The target is a START-like domain-containing protein from Bacteroidales.

Target sequence: MNKEKFVAEYELKSVSPALLWPYIGTKNGLADWFADDVQSDGKLFTFYWNKSSQQAHQVAMRTGLYIRFHWLDDEEEKSFFELRITTSELTGYTMLMVTDFAYPDEMDDSRDLWDHQIETLRRKLGV

Starting nanobody: QVQLVESGGGLVQAGGSLRLSCAASGFTLSSFDMAWFRRAPGKEREFVAAIRWIGGKTYYTDSVKGRFTISRDHAKNTVSLQMNSLRPEDTAVYYCARTRGRMMMFSDRFADYWGQGTRVTVSA

Predicted complex (target, then binder):
């Protein structure tokens, strides 16, 4: 069984790309919504939930635009998750585009997790 | 009907060991993530350890890494928690849980079935 890529897009009406970037592209910003705490050493990030940690490599980044991570424990070598800032062509609103990989049997749970995490981000941003 | 039944709790001196067992019925372990949580007196339930349905990858809260080992036996449909080098701070009721998704196994809000718990007391 192989993981499948999926995309989830979230509209963030009252948030500029410049305001959003620090929340997705820095350890301190990610610690506000994505994890309980985040530490980094170069491109090695350690994410903490409930005093448990998981490590990921930052495998790509463009400041102000996107950051991509690969979980060190993931058997699927080509898998990643990515947080990308875009703009809606229809509304002009800032969009957060999440790309991730999940097994088909876990796809709905993975989307539900991202929905939950993004609700936390919305609360931090006031949107 | 899904059931989880924990056993193996008891009283042990600090530095000692215990092995907890969780017997699962009504589903196969090969299809679900399994986790152990604990609740110390006066505290909220916290994550202890988990094992993934696919690949068998294990995860631990920092305070038990190197001391606790989660494992599963598909033939017996059981999940176990080997607890070594026990400390008084490990005193708690330990719960077996069936859970969903990689990062969701760390949160008790996403577990769909729970055992009744087994008490572990570690004396100084």
């Amino acid at each position: 069984m192989n993981k499948e890529k999926f995309v989830a897009e979230y509209e963030l009406k009252s948030v500029s790309p410049a305001l959003l970037w620090p929340y997705i592209g820095t350890k301190n910003g990610l610690a506000d919504w994505f994890a309980d705490d985040v530490q980094s050493d170069g491109k090695l990030f350690t994410f903490y939930w409930n005093k448990s940690s998981q490590q990921a490599h930052q495998v790509a980044m463009r400041t102000g635009l996107y950051i991509r991570f690969h979980w060190l424990d993931d058997e699927e070598e080509k898998s990643f998750f990515e947080l990308r800032i875009t703009t809606s062509e229809l509304t002009g609103y800032t969009m957060l585009m999440v790309t991730d990989f999940a097994y088909p049997d876990e796809m709905d749970d993975s989307r539900d997790l991202w929905d939950h995490q993004i609700e936390t981000l919305r609360r931090k941003l006031g949107v | 009907q899904v059931q989880l039944v924990e056993s193996g709790g008891g009283l042990v001196q600090a530095g000692g060991s215990l092995r907890l067992s969780c017997a699962a019925s009504g589903f196969t372990l090969s299809s679900f993530d399994m986790a152990w949580f604990r609740r110390a007196p006066g505290k909220e339930r916290e994550f202890v350890a988990a094992i993934r349905w696919i690949g068998g990858k294990t995860y631990y809260t920092d305070s038990v890494k190197g001391r606790f080992t989660i494992s599963r036996d598909h033939a017996k449909n059981t999940v176990s928690l080997q607890m070594n080098s026990l400390r008084p701070e490990d005193t708690a009721v330990y719960y077996c849980a069936r859970t969903r998704g990689r990062m969701m196994m760390f949160s008790d809000r996403f577990a769909d079935y729970w055992g009744q718990g087994t008490r572990v007391t570690v004396s100084a």

Every structure and outcome described here is a model's prediction rather than an experimental finding.

The first mutant carries W53R in the nanobody's CDR2, where the tryptophan rests against target M1 and E106 and hydrogen-bonds to the latter. The modelled interaction gets stronger, and this mutant becomes the parent, the design on which further substitutions are made. The arginine forms salt bridges with target D105 and E106, suggesting that a positive charge suits this acidic loop better than an aromatic ring.

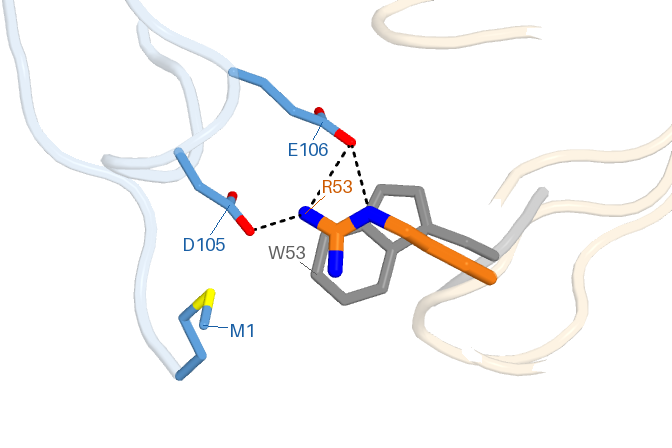
W53R beside target M1, D105 and E106, with the old side chain gray, the new one orange and target residues blue. Here and below, any dashes link polar atoms that lie close in one sampled model; the text counts only contacts that most of the models share.

Next door, R52P replaces an arginine that is salt-bridged to target E106. The modelled interaction becomes much weaker, and the parent stays. No reliable binding arrangement emerges. Proline cannot supply the charge and may also distort the CDR2 backbone.

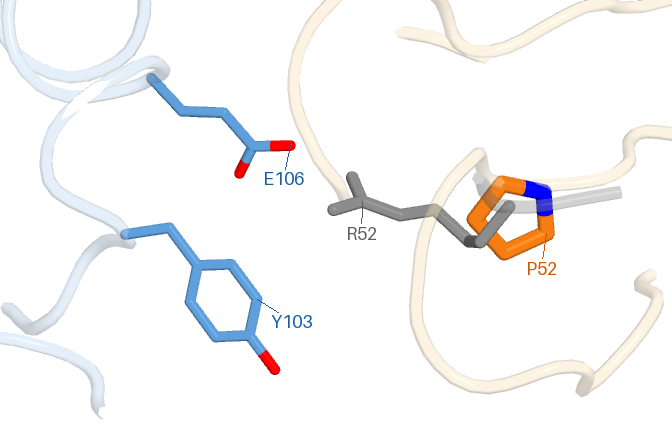
R52P with target Y103 and E106.

I54V/F106P/A111Y alters two binder loops. I54 lies against target Y103, and A111 has no consistent partner. F106 contacts target W49, S52 and Q54, and its backbone hydrogen-bonds to N50. This mutant is far weaker in the model and is set aside. It cannot be placed on the target with confidence. Losing the ring and backbone NH at 106 is a plausible cause, although the three effects cannot be separated.

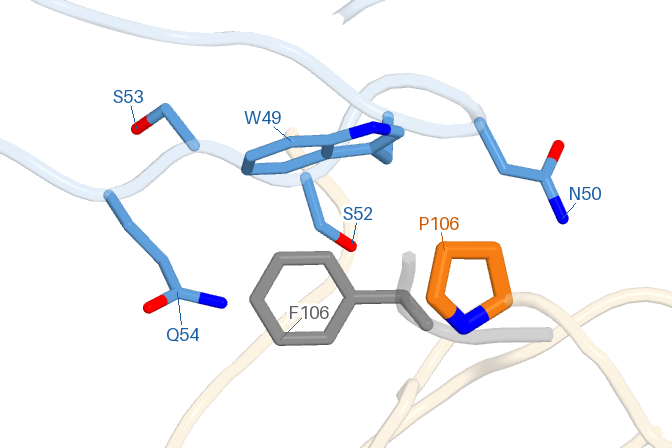
F106P with target W49, N50, S52, S53 and Q54.

R100K/M104A/S107R lies wholly in CDR3. In the parent, R100 pairs with target D109, M104 nestles against target W49, W71 and L113, and S107 grazes target N50. The modelled interaction strengthens, and all three substitutions are carried forward. K100 now forms a salt bridge with target D105, A104 only brushes L113, and R107 lies against W49 while hydrogen-bonding to Q117. The nanobody also shifts: framework residues R45, E46 and F47 gain contacts with target N50 and K51, including backbone hydrogen bonds, while binder D62 and F106 give up some of theirs. The gain may come from this new seating, and no single substitution can be credited.

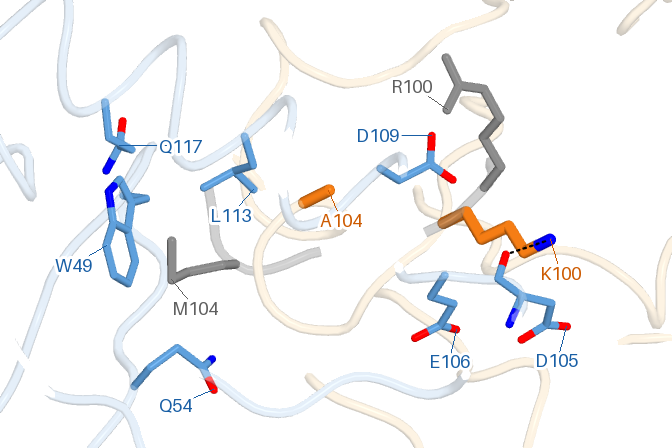
R100K and M104A with target residues including W49, D105, D109 and L113.

M103S shortens a CDR3 methionine that leans on target W49 and W71. The result is a much weaker modelled interaction, so the methionine stays. Serine only skims target W49, Q54 and L113, and the new framework contacts disappear. A small polar group probably cannot replace a long nonpolar chain against the tryptophans.

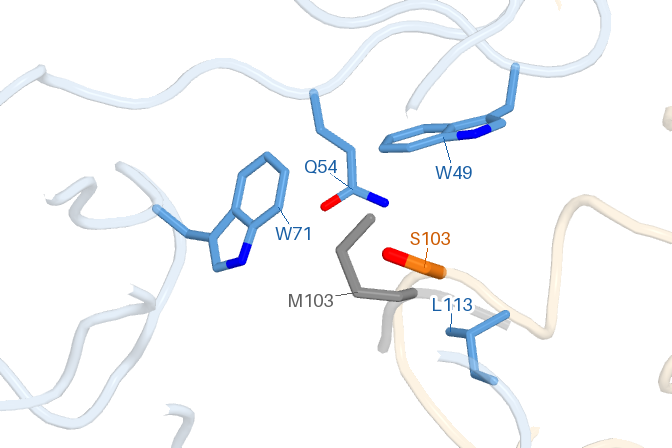
M103S with target W49, Q54, W71 and L113.

R102G removes a binder side chain that hydrogen-bonds to target Q54, touches W71 and forms a salt bridge with D73. The modelled interaction gets stronger, making this mutant the parent. Glycine itself scarcely reaches target E106, but its neighbours rearrange: binder K100 and the G101 backbone engage target D109, and M103 adds a contact with target Q54. A less bulky, more flexible loop may settle well enough to outweigh the arginine's lost contacts.

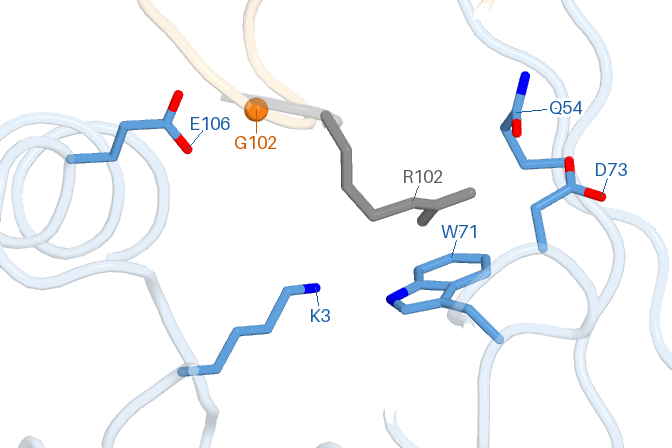
R102G with target K3, Q54, W71, D73 and E106.

K100N/G101V/R107Y replaces both binder residues that meet target D109, along with the arginine lying on target W49. The modelled interaction weakens, and the parent is kept. N100 and V101 still touch target D109, and Y107 contacts W49 and hydrogen-bonds to D36 and N50. However, the backbone bond from position 101 is gone, as are the framework contacts gained in the shift. These losses may outweigh the additions, though the responsible substitution is unclear.

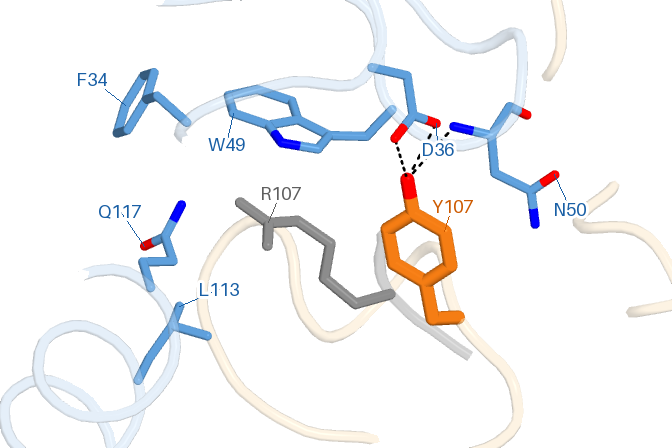
R107Y with target residues including D36, W49 and N50.

M105L changes a CDR3 residue that has no lasting contact with the target. In the model the interaction gets much weaker, and the mutant is dropped. Leucine finds no partner either, but binder M103 picks up target F34, L113 and W114 while the framework loses contacts with N50 and K51. The local contacts do not explain this; an effect on loop shape is possible.

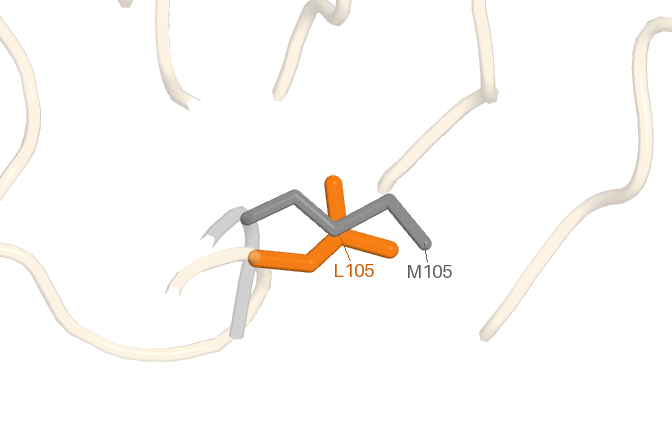
M105L, with no target residue near enough to be drawn.

K100R restores the original arginine where the binder's lysine rests on target D109. The modelled interaction is essentially unchanged, and the parent keeps its lysine. Arginine holds the same contact and adds a salt bridge to target D112, so either long, positive side chain seems adequate beside this acidic helix.

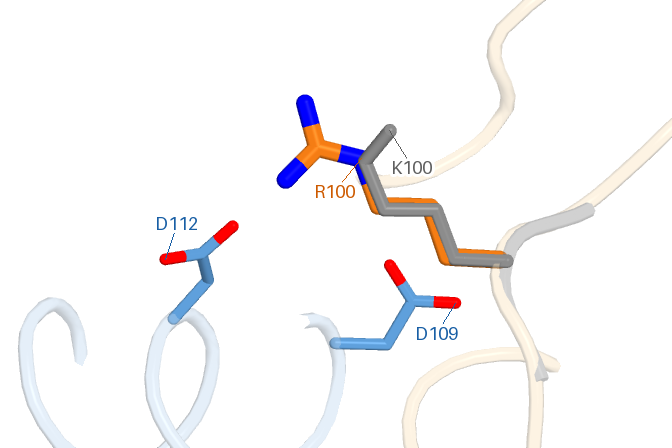
K100R with target D109 and D112.

In I54V/K100R/M103S, the outgoing isoleucine touches target Y103, the lysine D109, and the methionine W49, Q54 and W71. A far weaker modelled interaction leaves the parent in place. Valine still meets target Y103 and arginine bridges to D109 and D112, but serine retains only W49, and framework contacts are lost again. M103S is the likeliest cause, since it is damaging alone in an earlier parent, whereas K100R alone is neutral.

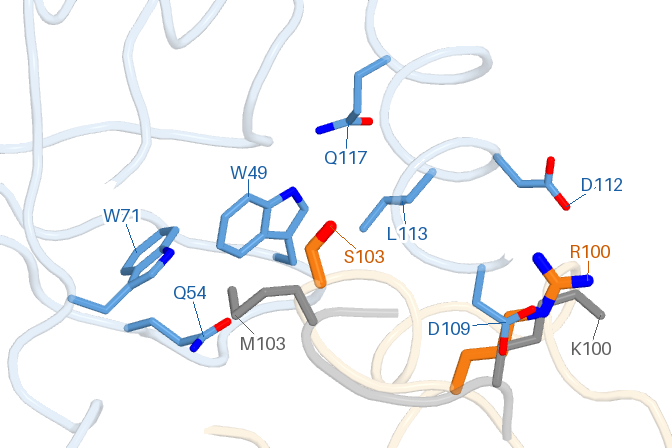
M103S and K100R with target residues including W49, Q54, W71, D109 and D112.

Y59R replaces a CDR2 tyrosine in light contact with target Q54 and D73. The modelled interaction weakens sharply, and the tyrosine is retained. Arginine does form a salt bridge with target D73, and binder K100 gains bridges to D109 and D112, but framework residues 45 to 47 lose contacts with target N50 and K51. The new charge pairs may draw the nanobody into a less favorable position.

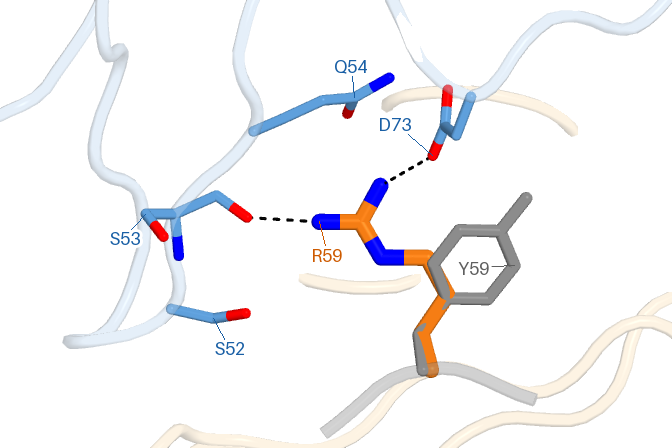
Y59R with target S52, S53, Q54 and D73.

F106P is now made alone, in a parent whose phenylalanine sits against target S52 and Q54. The interaction is modelled as much weaker, and the substitution is discarded. Proline makes no steady contact, and the same framework contacts go. The missing ring, a constrained backbone or both could be responsible, which supports the suspicion about the earlier triple mutant containing F106P.

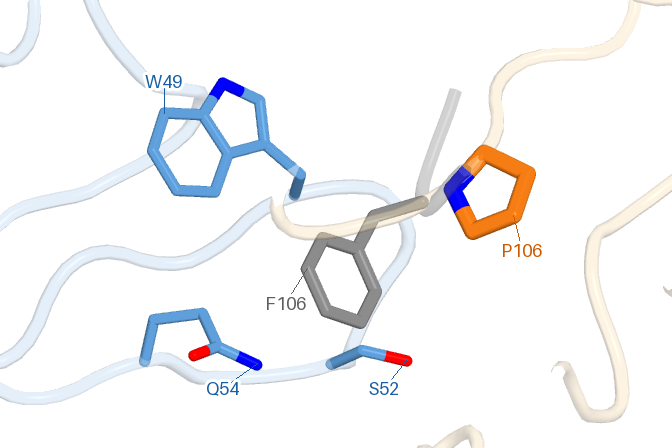
F106P with target W49, S52 and Q54.

M103E puts a carboxylate where the binder's methionine meets target W49, Q54 and W71. The modelled interaction gets far weaker, so the parent stands. Glutamate loses those contacts and lies near the like charge of target D100. Together with the serine result, this suggests that the site needs nonpolar character and that length alone is insufficient.

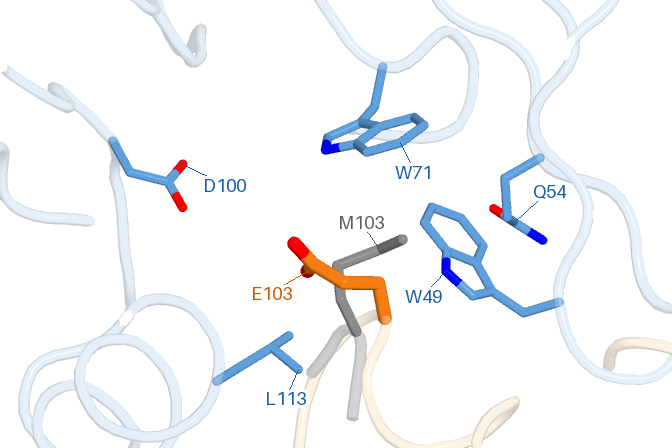
M103E with target W49, Q54, W71, D100 and L113.

R53H/I54V/D108H spans CDR2 and CDR3. Binder R53 pairs with target D105 and E106, I54 touches Y103, and the D108 backbone hydrogen-bonds to N50. With all three replaced, the modelled interaction is much weaker, and none is kept. The model finds no dependable placement. Histidine, shorter than arginine and mostly neutral, probably cannot maintain the salt bridges at 53, but the other substitutions may contribute.

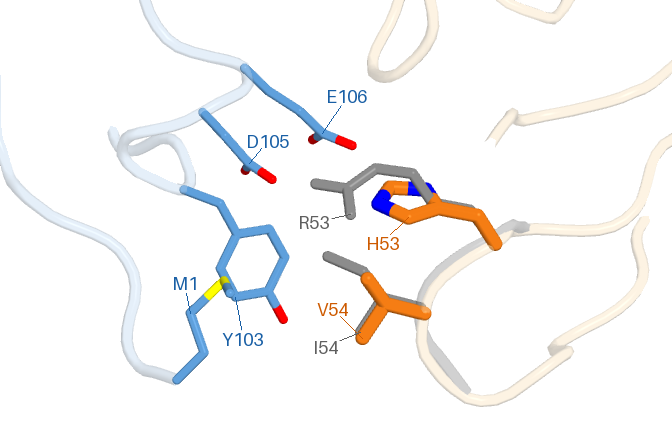
R53H and I54V, laid onto the parent's pose, with target M1, Y103, D105 and E106.

F110R exchanges a CDR3 ring that rests on L113 and H116 in a target helix. The modelled interaction weakens greatly, and the phenylalanine stays. Arginine finds no stable partner, and framework contacts with target N50 and K51 are lost. This patch appears to prefer a nonpolar ring to a charged group.

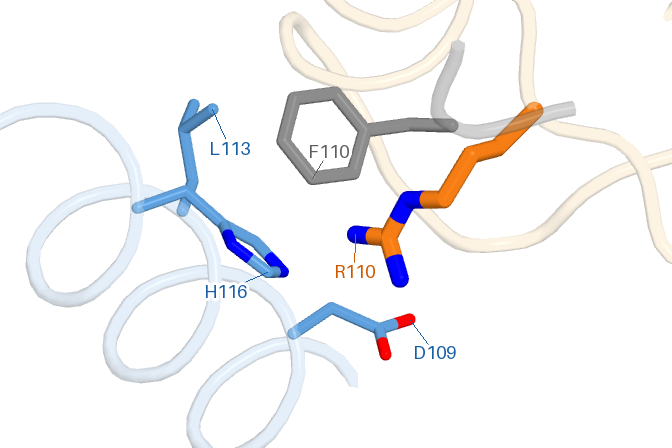
F110R with target D109, L113 and H116.

The best design is therefore W53R/R100K/R102G/M104A/S107R. Its modelled interaction is far stronger than that of the starting nanobody, and its interface is predicted with confidence.

Final sequence: QVQLVESGGGLVQAGGSLRLSCAASGFTLSSFDMAWFRRAPGKEREFVAAIRRIGGKTYYTDSVKGRFTISRDHAKNTVSLQMNSLRPEDTAVYYCARTKGGMAMFRDRFADYWGQGTRVTVSA

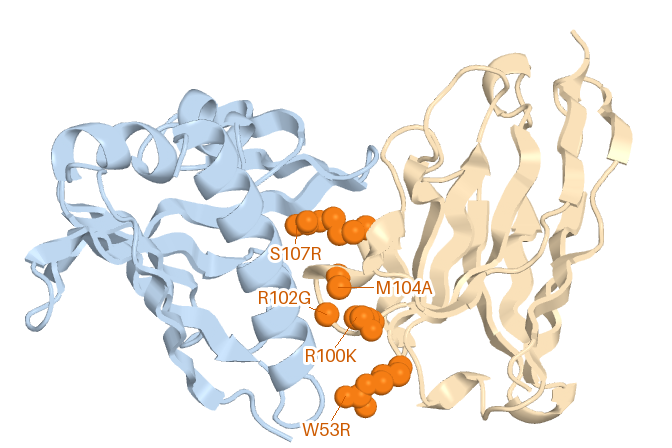
The final complex, with the target pale blue, the binder pale orange and side chains that differ from the start as orange spheres.

Against this target, the predictions favor arginines at binder positions 52 and 53, facing the acidic loop at target D105 and E106, and either lysine or arginine at 100, beside target D109. They favor nonpolar bulk at three binder sites: methionine at 103 against target W49 and W71, phenylalanine at 106 against S52 and Q54, and phenylalanine at 110 against L113 and H116. CDR3 also fares better with glycine at 102 and methionine at 105, although neither makes much contact, while A104 and R107 are supported only as part of a combination.

The predictions disfavor proline at binder positions 52 and 106, polar or acidic residues at 103, and arginine at 59 and 110. Many mutants predicted to be weaker lose the contacts between framework residues 45 to 47 and target N50 and K51, so preserving that seating appears to matter more than adding another salt bridge.